The site on this TfoX/Sxy family protein from Pseudomonadota posed a mixed chemical problem. Its strands and loops presented methionines, cysteines and aromatic rings among arginines and lysines, so a binder had to cover greasy side chains without stranding the charges beside them. Nothing here was measured: every structure and every effect on binding was computed.

Target: MPRDPDAFSPGLVAALRHALDSRSDVEERQMFGCLCFMVDAKICLGVKREELLVRLPPARHDEFAEQPGVRELSPQGGMQGYFFIEPDGYARREQWEFWLGEALAYNPQARASPKRKPRAVRIDSED

Starting binder, a 65-residue minibinder: NRDIEKLREAAEENPEYGDDLRRVIRIAEEPGSPSVLEEAAEIAGGDYGADYLILFISSFLEKNQ

Co-folded model of the target and the binder:
Amino acid sequence: MPRDPDAFSPGLVAALRHALDSRSDVEERQMFGCLCFMVDAKICLGVKREELLVRLPPARHDEFAEQPGVRELSPQGGMQGYFFIEPDGYARREQWEFWLGEALAYNPQARASPKRKPRAVRIDSED
Amino acid sequence: NRDIEKLREAAEENPEYGDDLRRVIRIAEEPGSPSVLEEAAEIAGGDYGADYLILFISSFLEKNQ
């Protein structure tokens, strides 16, 4: 029986791929039960089972957390701005467009993940 | 081992997930699961480390609520 309780929703994955298809700065990464869509080398959107992962402005965390179908990544109140959205929270077109719009609008402001310690000082000033 | 030190450094340097990471460390130390902390330390040092670590923390905390 090919039941996989950790499988990503094919419909949700296809919808995200379609929504992001016009961009050249998207990379898919699978990490810890999530299929993440990295935009501009930063986590932006993703899929965990049937839930939609979104990275949103931390300053508006409490506003988003009160919407139906939303759960926080951190139950203790850390990791502000990170949510999973249940199907009831994104099933309508207006909901879908809202979550994607908010996540994509925030992404340019999102902090990039540092790969290593600060780079060695460089004399080469190509800029 | 040095994995705990690396993770505590990451928590100090990254306020976005620092408190949650310190909670992970406390939980993992009590069960005596060094492989969990070793995995987290490897993640912290790799490409996209903070993004991977955020999801690792989320997954870990869900399982250990």
């Amino acid at each position: 029986m090919p039941r996989d309780p950790d499988a990503f929703s094919p419909g949700l994955v296809a919808a995200l791929r379609h929504a992001l298809d016009s961009r050249s700065d998207v990379e898919e990464r699978q990490m810890f039960g999530c299929l993440c869509f990295m935009v501009d080398a930063k986590i932006c959107l993703g899929v965990k089972r049937e839930e939609l992962l979104v990275r949103l402005p931390p300053a508006r965390h409490d506003e988003f957390a009160e919407q139906p179908g939303v759960r926080e990544l951190s139950p203790q109140g850390g990791m502000q701005g990170y949510f999973f959205i249940e199907p009831d929270g994104y099933a309508r077109r207006e909901q879908w467009e809202f979550w994607l719009g908010e996540a994509l609008a925030y992404n340019p402001q999102a902090r990039a993940s540092p790969k290593r310690k600060p780079r060695a000082v460089r004399i080469d000033s190509e800029d | 081992n040095r994995d705990i030190e690396k993770l505590r450094e990451a928590a100090e340097e990254n306020p976005e997930y620092g408190d949650d990471l310190r909670r992970v460390i406390r939980i993992a130390e009590e069960p005596g699961s060094p492989s969990v902390l070793e995995e987290a330390a490897e993640i912290a040092g790799g490409d996209y480390g903070a993004d991977y670590l955020i999801l690792f923390i989320s997954s870990f905390l869900e399982k250990n609520q």

The starting design laid helix 4 across the site, with further contacts from helices 2 and 3 and from loops. Each variant was built on the reference, meaning the best design up to that point, and compared with it. All changes were in the binder.

## Variant 1

The changes were G46->I, D47->E, L55->I and F56->Y. In the loop, G46 had no steady partner and D47 grazed target K115. On helix 4, L55 packed against target M31, F32, C34 and I43, and F56 against F32. Carrying these changes, the binder was predicted to attach much more firmly, and it became the reference.

E47 formed a salt bridge with target R29, I55 lay against target M31, F32 and C36, and Y56 stayed on F32. I46 found no partner. Elsewhere, binder D51 gained target M31 but lost its salt bridge to target R55, binder Y17 left target M79, and binder L61 and Q65 reached target P75. Glutamate's longer reach and the branched isoleucine's fit may have helped, but no change was tested alone.

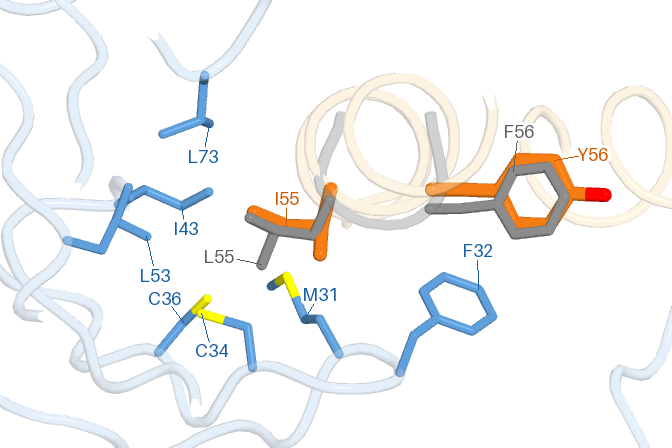
L55->I and F56->Y near target M31, F32, C34 and C36, with old side chains gray, new ones orange and target residues blue. In every panel, a dashed line is a polar contact in that particular model; the discussion ignores those that don't recur across predictions.

## Variant 2

E30->R and P31->Q altered helix 2 positions that had no steady target contact. The predicted direction of binding was upward, and this variant became the reference, keeping the earlier changes.

Neither new residue settled against the target, but binder R23 gained a hydrogen bond to target Q76, and binder Y52 gained packing on target R29. Any benefit was probably indirect, perhaps from relieving the helix of a proline.

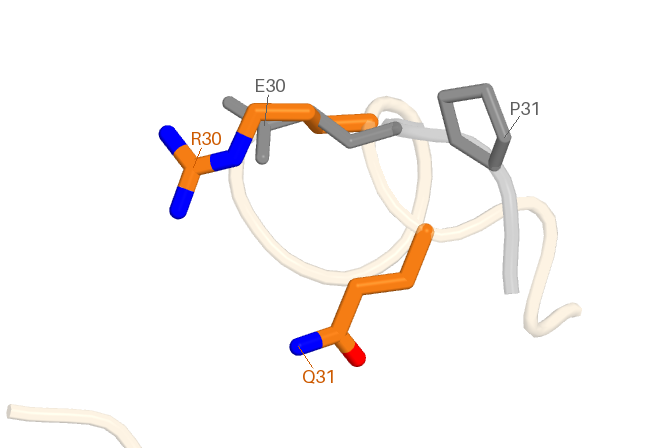
E30->R and P31->Q, with no target residue close enough to draw.

## Variant 3

R8->E on helix 1 and G45->E on helix 3 replaced residues without lasting target partners. Computationally, the variant bound far less favorably than the reference.

It had no reliable pose, and the old contacts offered no explanation. The added negative charge, or a side chain where glycine had left room, may have disturbed the binder itself.

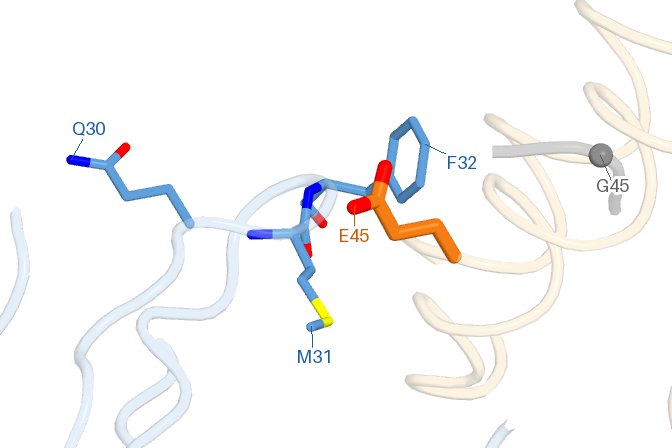
G45->E near target Q30, M31 and F32, overlaid on the reference pose.

## Variant 4

This variant combined E16->K, D20->K, Y48->W and Y56->Q. E16 had a salt bridge to target R55 and both hydrogen-bonded to and packed on target Y82. D20 hydrogen-bonded to target S74 and the M79 backbone. Y48 rested on target R29, M38 and A41, and Y56 on target F32. With these changes introduced, predicted binding declined sharply.

The model could not place the binder with confidence. Lysines could not accept hydrogen bonds as the acids could, and K16 would have faced a like charge, plausible costs among several.

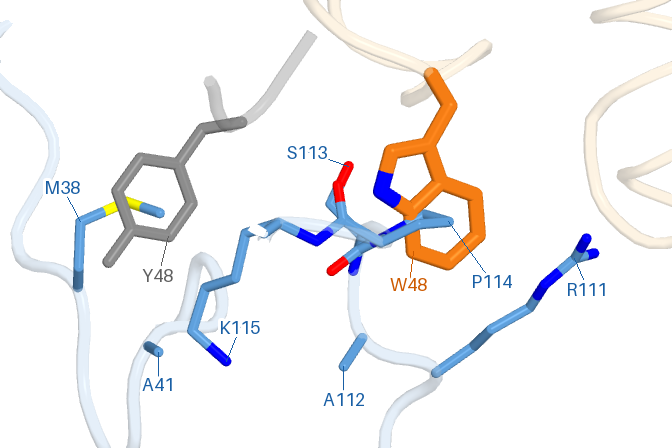
Y48->W near target M38, A41 and S113, overlaid on the reference pose.

## Variant 5

G45->E was paired with A50->R. G45 had no steady contact, while A50, on helix 4, packed against target S113. Carrying this pair, the binder was expected to attach far more weakly.

Neither new side chain found a partner, and binder D20, R23 and Y52 lost contacts with target G78, Q76 and R29, respectively. Arginine may have been too large for alanine's place, although G45->E, shared with variant 3, was equally suspect.

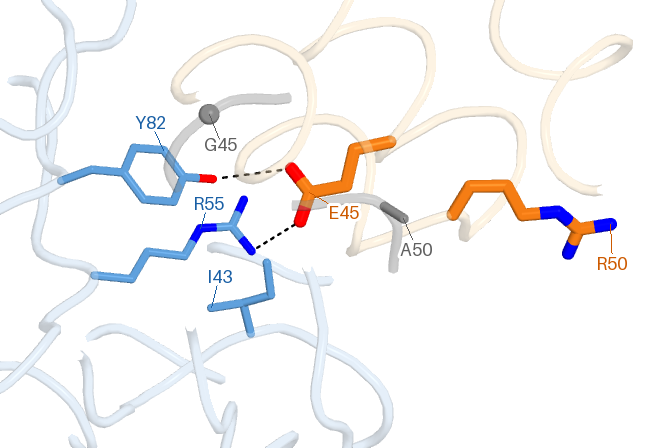
A50->R and G45->E with target I43, R55 and Y82, the old binder overlaid on the new pose.

## Variant 6

The changes were E13->D, E16->L, Y52->F and I55->V. E13 had no regular partner, and E16 engaged target R55 and Y82. Y52 lay against target R29, M31 and F32, and I55 against target M31, C36 and I43. Predicted binding moved steeply downward.

No dependable arrangement emerged. Leucine could not form a salt bridge, and valine may have underfilled the hydrophobic patch.

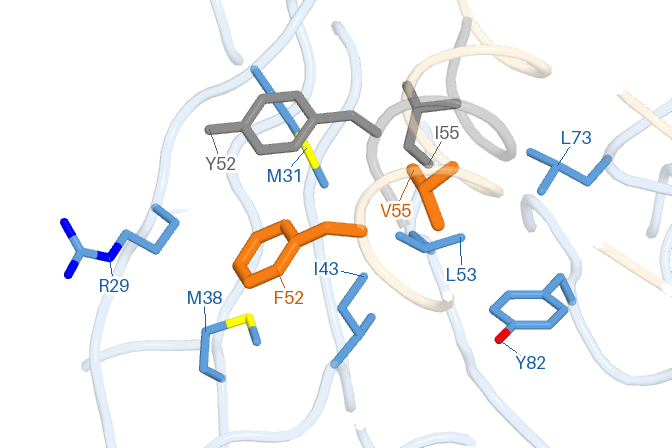
I55->V and Y52->F near target R29, M31 and I43.

## Variant 7

R23->E, I57->F, S58->A and E62->Y came together. R23 hydrogen-bonded to target Q76, I57 packed on target M79, S58 hydrogen-bonded to the target L73 backbone, and E62 formed salt bridges with target K48 and R71. In the calculation, this variant compared very poorly with the reference.

Its position was uncertain. Removing both the serine hydroxyl and the glutamate charge may have loosened the far end of helix 4.

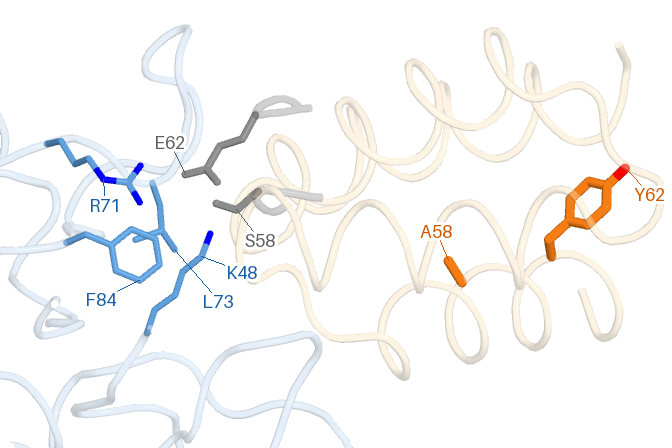
E62->Y and S58->A near target K48, R71 and L73, overlaid on the reference pose.

## Variant 8

This variant carried I43->M, E47->D, Y48->H and Y52->F. Binder I43 packed on target F32, and E47 by now only brushed target R29 and K115. Y48 covered target R29, M38 and A41, and Y52 covered target R29, M31 and F32. Once these changes were made, modelled binding fell substantially.

M43 kept target F32, and D47 packed on target K115. H48 hydrogen-bonded with target S113 in place of the tyrosine's packing, while F52 retained only target M31. The new hydrogen bonding apparently did not repay the lost aromatic coverage.

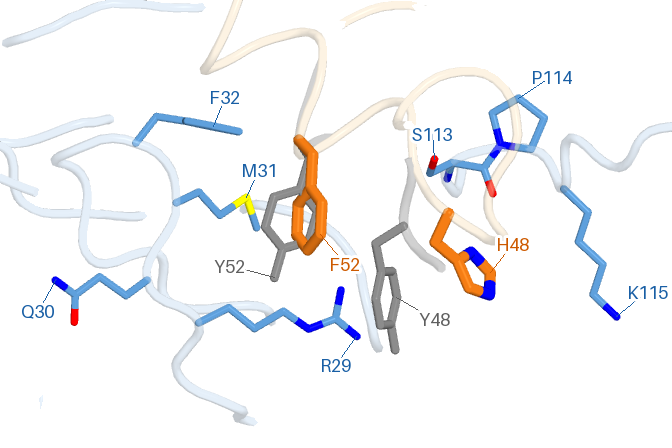
Y48->H and Y52->F near target R29, M31, F32 and S113.

## Variant 9

A50->Q, D51->S, I54->L and L61->V all lay on helix 4. A50 touched target S113, D51 packed on target M31, M38 and I43, and I54 on target M79 and Y82. L61 no longer had a steady partner. With this set, the binder was predicted to hold much less firmly.

No pose could be trusted. Changing size and branching at closely packed positions may have spoiled the helix's fit.

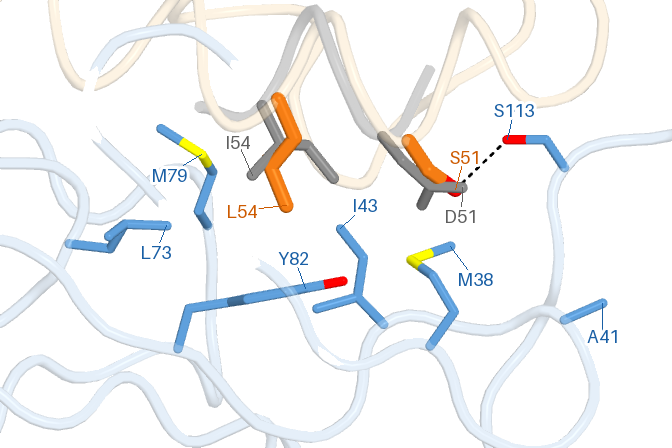
D51->S and I54->L near target M38, I43, M79 and Y82.

## Variant 10

P15->Y replaced a loop proline that skimmed target G78, and S58->I replaced the serine that packed on target L73 and hydrogen-bonded to its backbone. The computed direction was strongly downward.

The complex was left poorly defined. Isoleucine added bulk and had no hydroxyl to offer the backbone, though losing proline might also have reshaped the loop.

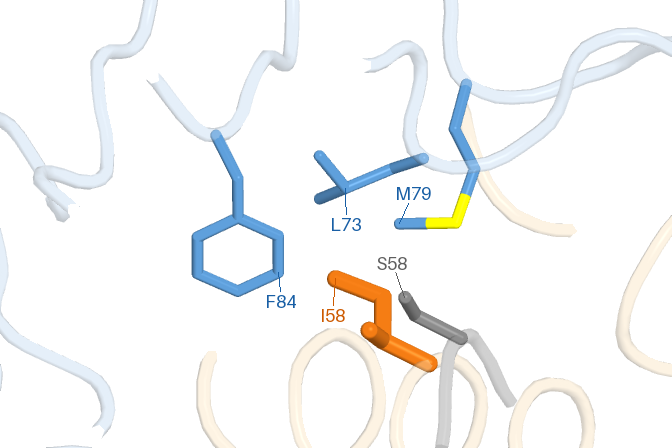
S58->I near target L73, M79 and F84.

## Variant 11

The changes were Y48->K and I54->T. Y48 had rested on target R29, M38 and A41, and I54 on target M79 and Y82. Computationally, the variant bound less favorably than the reference.

Binder K48 made only glancing contact with the tyrosine's partners and target S113. T54 still packed on target M79 and Y82, while binder R23 lost its hydrogen bond to target Q76. A flexible cation near an arginine probably substituted poorly for a flat ring, and threonine offered less nonpolar surface.

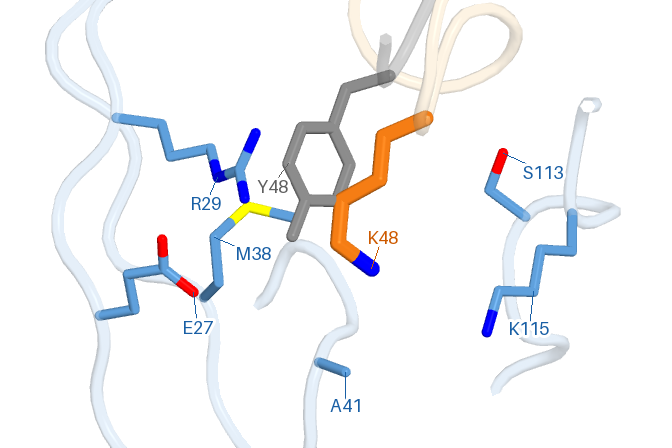
Y48->K near target R29, M38 and A41.

## Variant 12

D20->L and R23->N both altered helix 2. D20 packed on target G78 and M79 and hydrogen-bonded to S74 and the M79 backbone, while R23 packed on and hydrogen-bonded to target Q76. When this pair entered the reference, predicted binding dropped markedly.

L20 preserved the packing without the hydrogen bonds, N23 hardly reached target Q76, and binder Y52 lost target R29. This suggested that the target loop needed polar partners with enough reach, beyond simple surface contact.

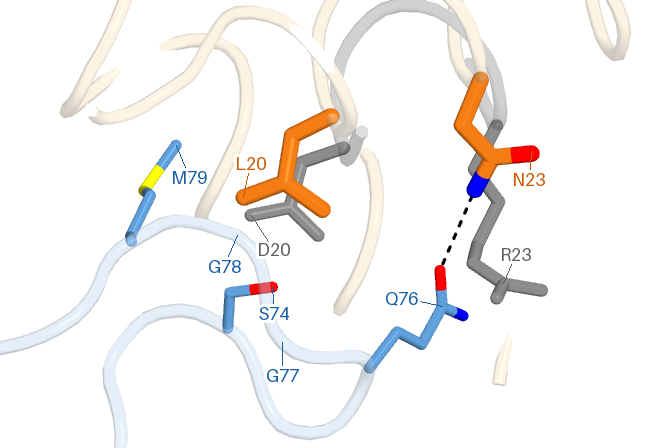
D20->L and R23->N near target S74, Q76, G78 and M79.

## Variant 13

This variant combined P15->Q, R23->I, E47->A and D51->E. P15 lightly touched target G78, and E47 target R29 and K115. R23 engaged target Q76, and D51 sat against target M31, M38 and I43. So changed, the binder was expected to attach far less tightly.

Its placement was unresolved. Isoleucine could not reproduce the arginine's hydrogen bond, and the longer acid at 51 may have crowded its nonpolar neighbors.

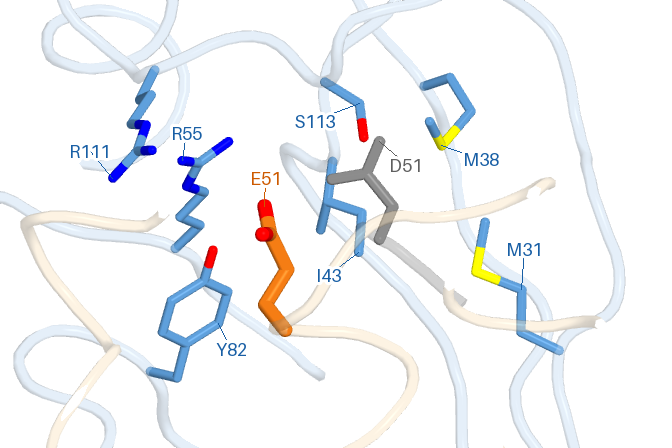
D51->E near target M31, M38 and I43, overlaid on the reference pose.

## Variant 14

The changes were N14->Q, E47->L, A50->L and Y56->M. N14 had no steady partner, E47 grazed target R29 and K115, A50 met target S113, and Y56 packed on target F32. The predicted shift in binding was large and downward.

No convincing complex formed in the model. Crowding at 50 and the loss of ring-to-ring packing at 56 were both possible causes.

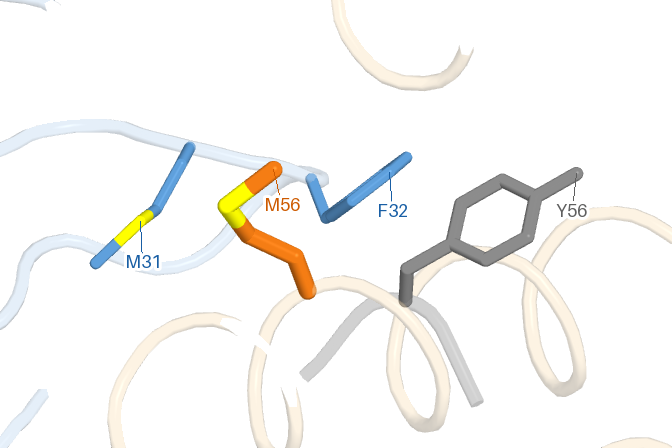
Y56->M near target M31 and F32.

## Variant 15

E47->L, A50->F, S58->E and E62->K were introduced together. E47 lay loosely by target R29 and K115, and A50 against target S113. S58 bonded to the target L73 backbone, and E62 paired with target K48 and R71. By computation, binding was much poorer than for the reference.

The pose was indeterminate. K62 would have brought positive charge toward basic residues, and the larger side chains at 50 and 58 may not have fitted.

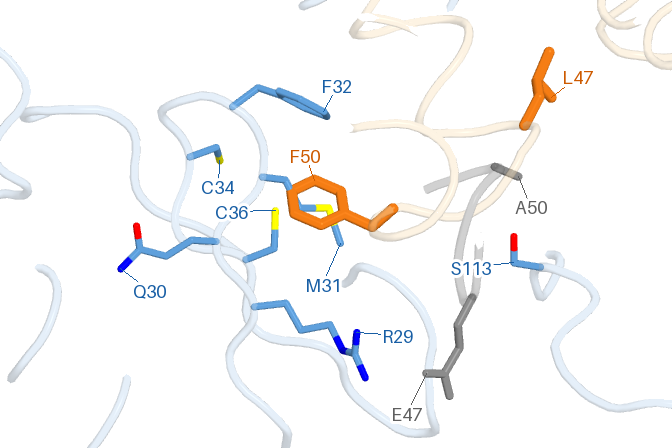
A50->F and E47->L near target R29, M31 and S113, overlaid on the reference pose.

## Variant 16

This variant carried D20->E, Y52->W, Y56->E and L61->E. D20 held the target loop at S74, G78 and M79. Y52 packed on target R29, M31 and F32, Y56 shared F32, and L61 lacked a lasting contact. With these substitutions, modelled binding declined greatly.

The binder had no well-supported position. A carboxylate was probably a poor neighbor for target F32, and lengthening D20 may have misaligned its hydrogen bonds.

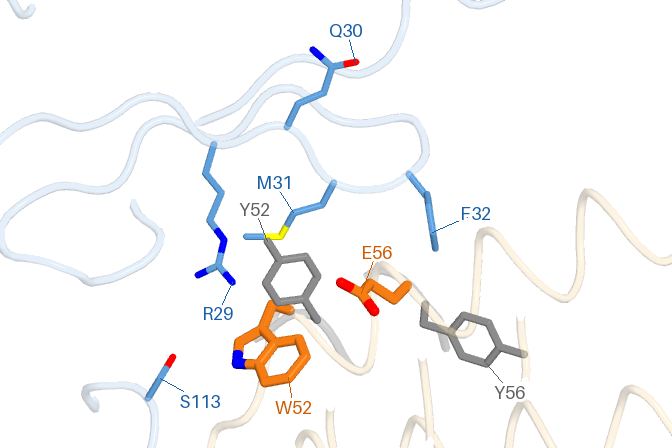
Y52->W and Y56->E near target R29, M31 and F32.

## Variant 17

The changes were R23->A, Y48->F, I54->Y and E62->Q. R23 bonded to target Q76, Y48 covered target R29, M38 and A41, I54 packed on target M79 and Y82, and E62 paired with target K48 and R71. Carrying them, the binder was predicted to grip much more weakly.

Its orientation remained in doubt. Neutral glutamine could not keep the salt bridges, and tyrosine may have overfilled position 54, so the mild change at 48 could not be judged.

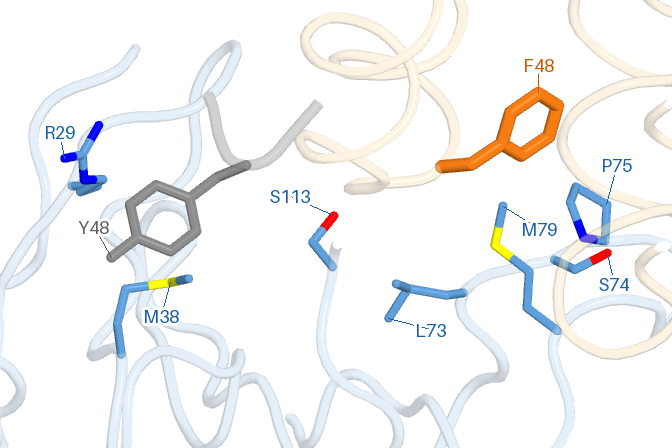
Y48->F near target R29, M38 and S113, overlaid on the reference pose.

## Variant 18

E16->D, Y52->W, Y56->F and L61->D made up this variant. E16 engaged target R55 and Y82, Y52 lay on target R29, M31 and F32, Y56 also met F32, and L61 had no regular partner. Expected binding went down by a wide margin.

No binding mode was credible. Aspartate may have fallen short of target R55, or tryptophan may have been too bulky. Phenylalanine at 56 had already packed on target F32 in the starting design, making it a less obvious cause.

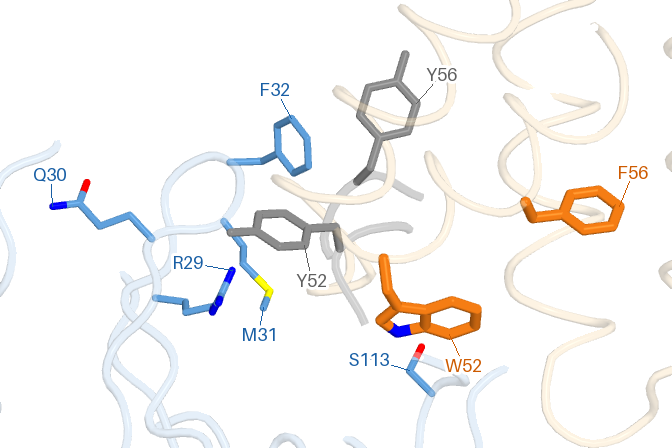
Y52->W and Y56->F near target R29, M31 and F32, overlaid on the reference pose.

## Variant 19

This variant combined P15->A, E16->R, Y48->A and A50->K. P15 brushed target G78, E16 bound target R55 and Y82, Y48 rested on target R29, M38 and A41, and A50 on target S113. Computationally, it fell far below the reference in binding.

The model gave no secure placement. Added positive charge near a basic surface and the removal of a packing ring probably both worked against it.

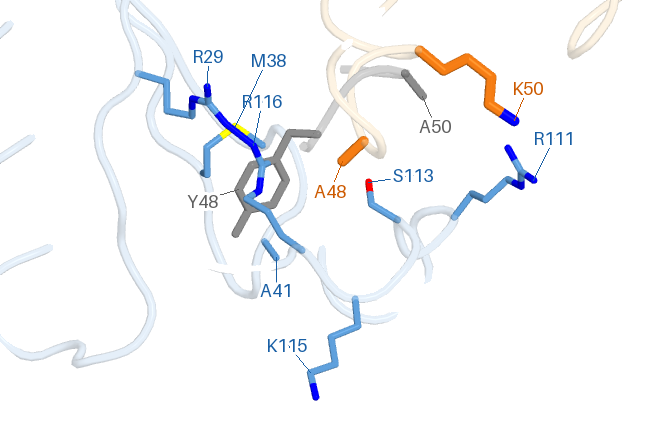
Y48->A and A50->K near target R29, M38, S113 and K115.

## What the predictions favored

The best design was variant 2, carrying G46->I, D47->E, L55->I, F56->Y, E30->R and P31->Q. It had a confidently modelled interface and was predicted to bind far better than the start.

Final binder: NRDIEKLREAAEENPEYGDDLRRVIRIAERQGSPSVLEEAAEIAGIEYGADYLIIYISSFLEKNQ

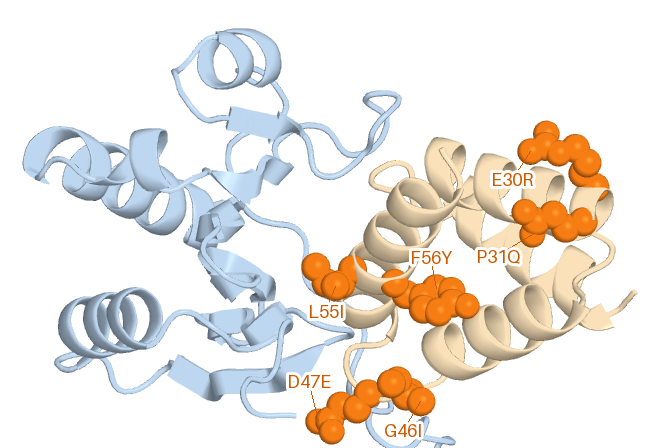
The final complex, with the target pale blue, the binder pale orange and side chains that differ from the start shown as orange spheres.

Because changes always came in groups, the preferences at single positions remained inferences. At the center, the predictions favored branched hydrophobic side chains: binder I55 on target M31, C36 and I43, binder I54 and I57 on target M79, and binder I43 on target F32. Tyrosines at binder 48, 52 and 56 covered the surface formed by target R29, M31, F32 and M38. Compact residues suited binder 50 and 51, alanine against target S113 and aspartate against target M31, M38 and I43.

Around this packing, the predictions favored well-matched polar partners: binder E16 for target R55 and Y82, binder E62 for target K48 and R71, binder D20 and R23 for the target loop from S74 to M79, and binder S58 for the target L73 backbone. They argued against reversing or removing those charges, enlarging binder 50 or 58, giving up the aromatic rings, or placing glutamate at binder 45, even though that position had no steady target contact.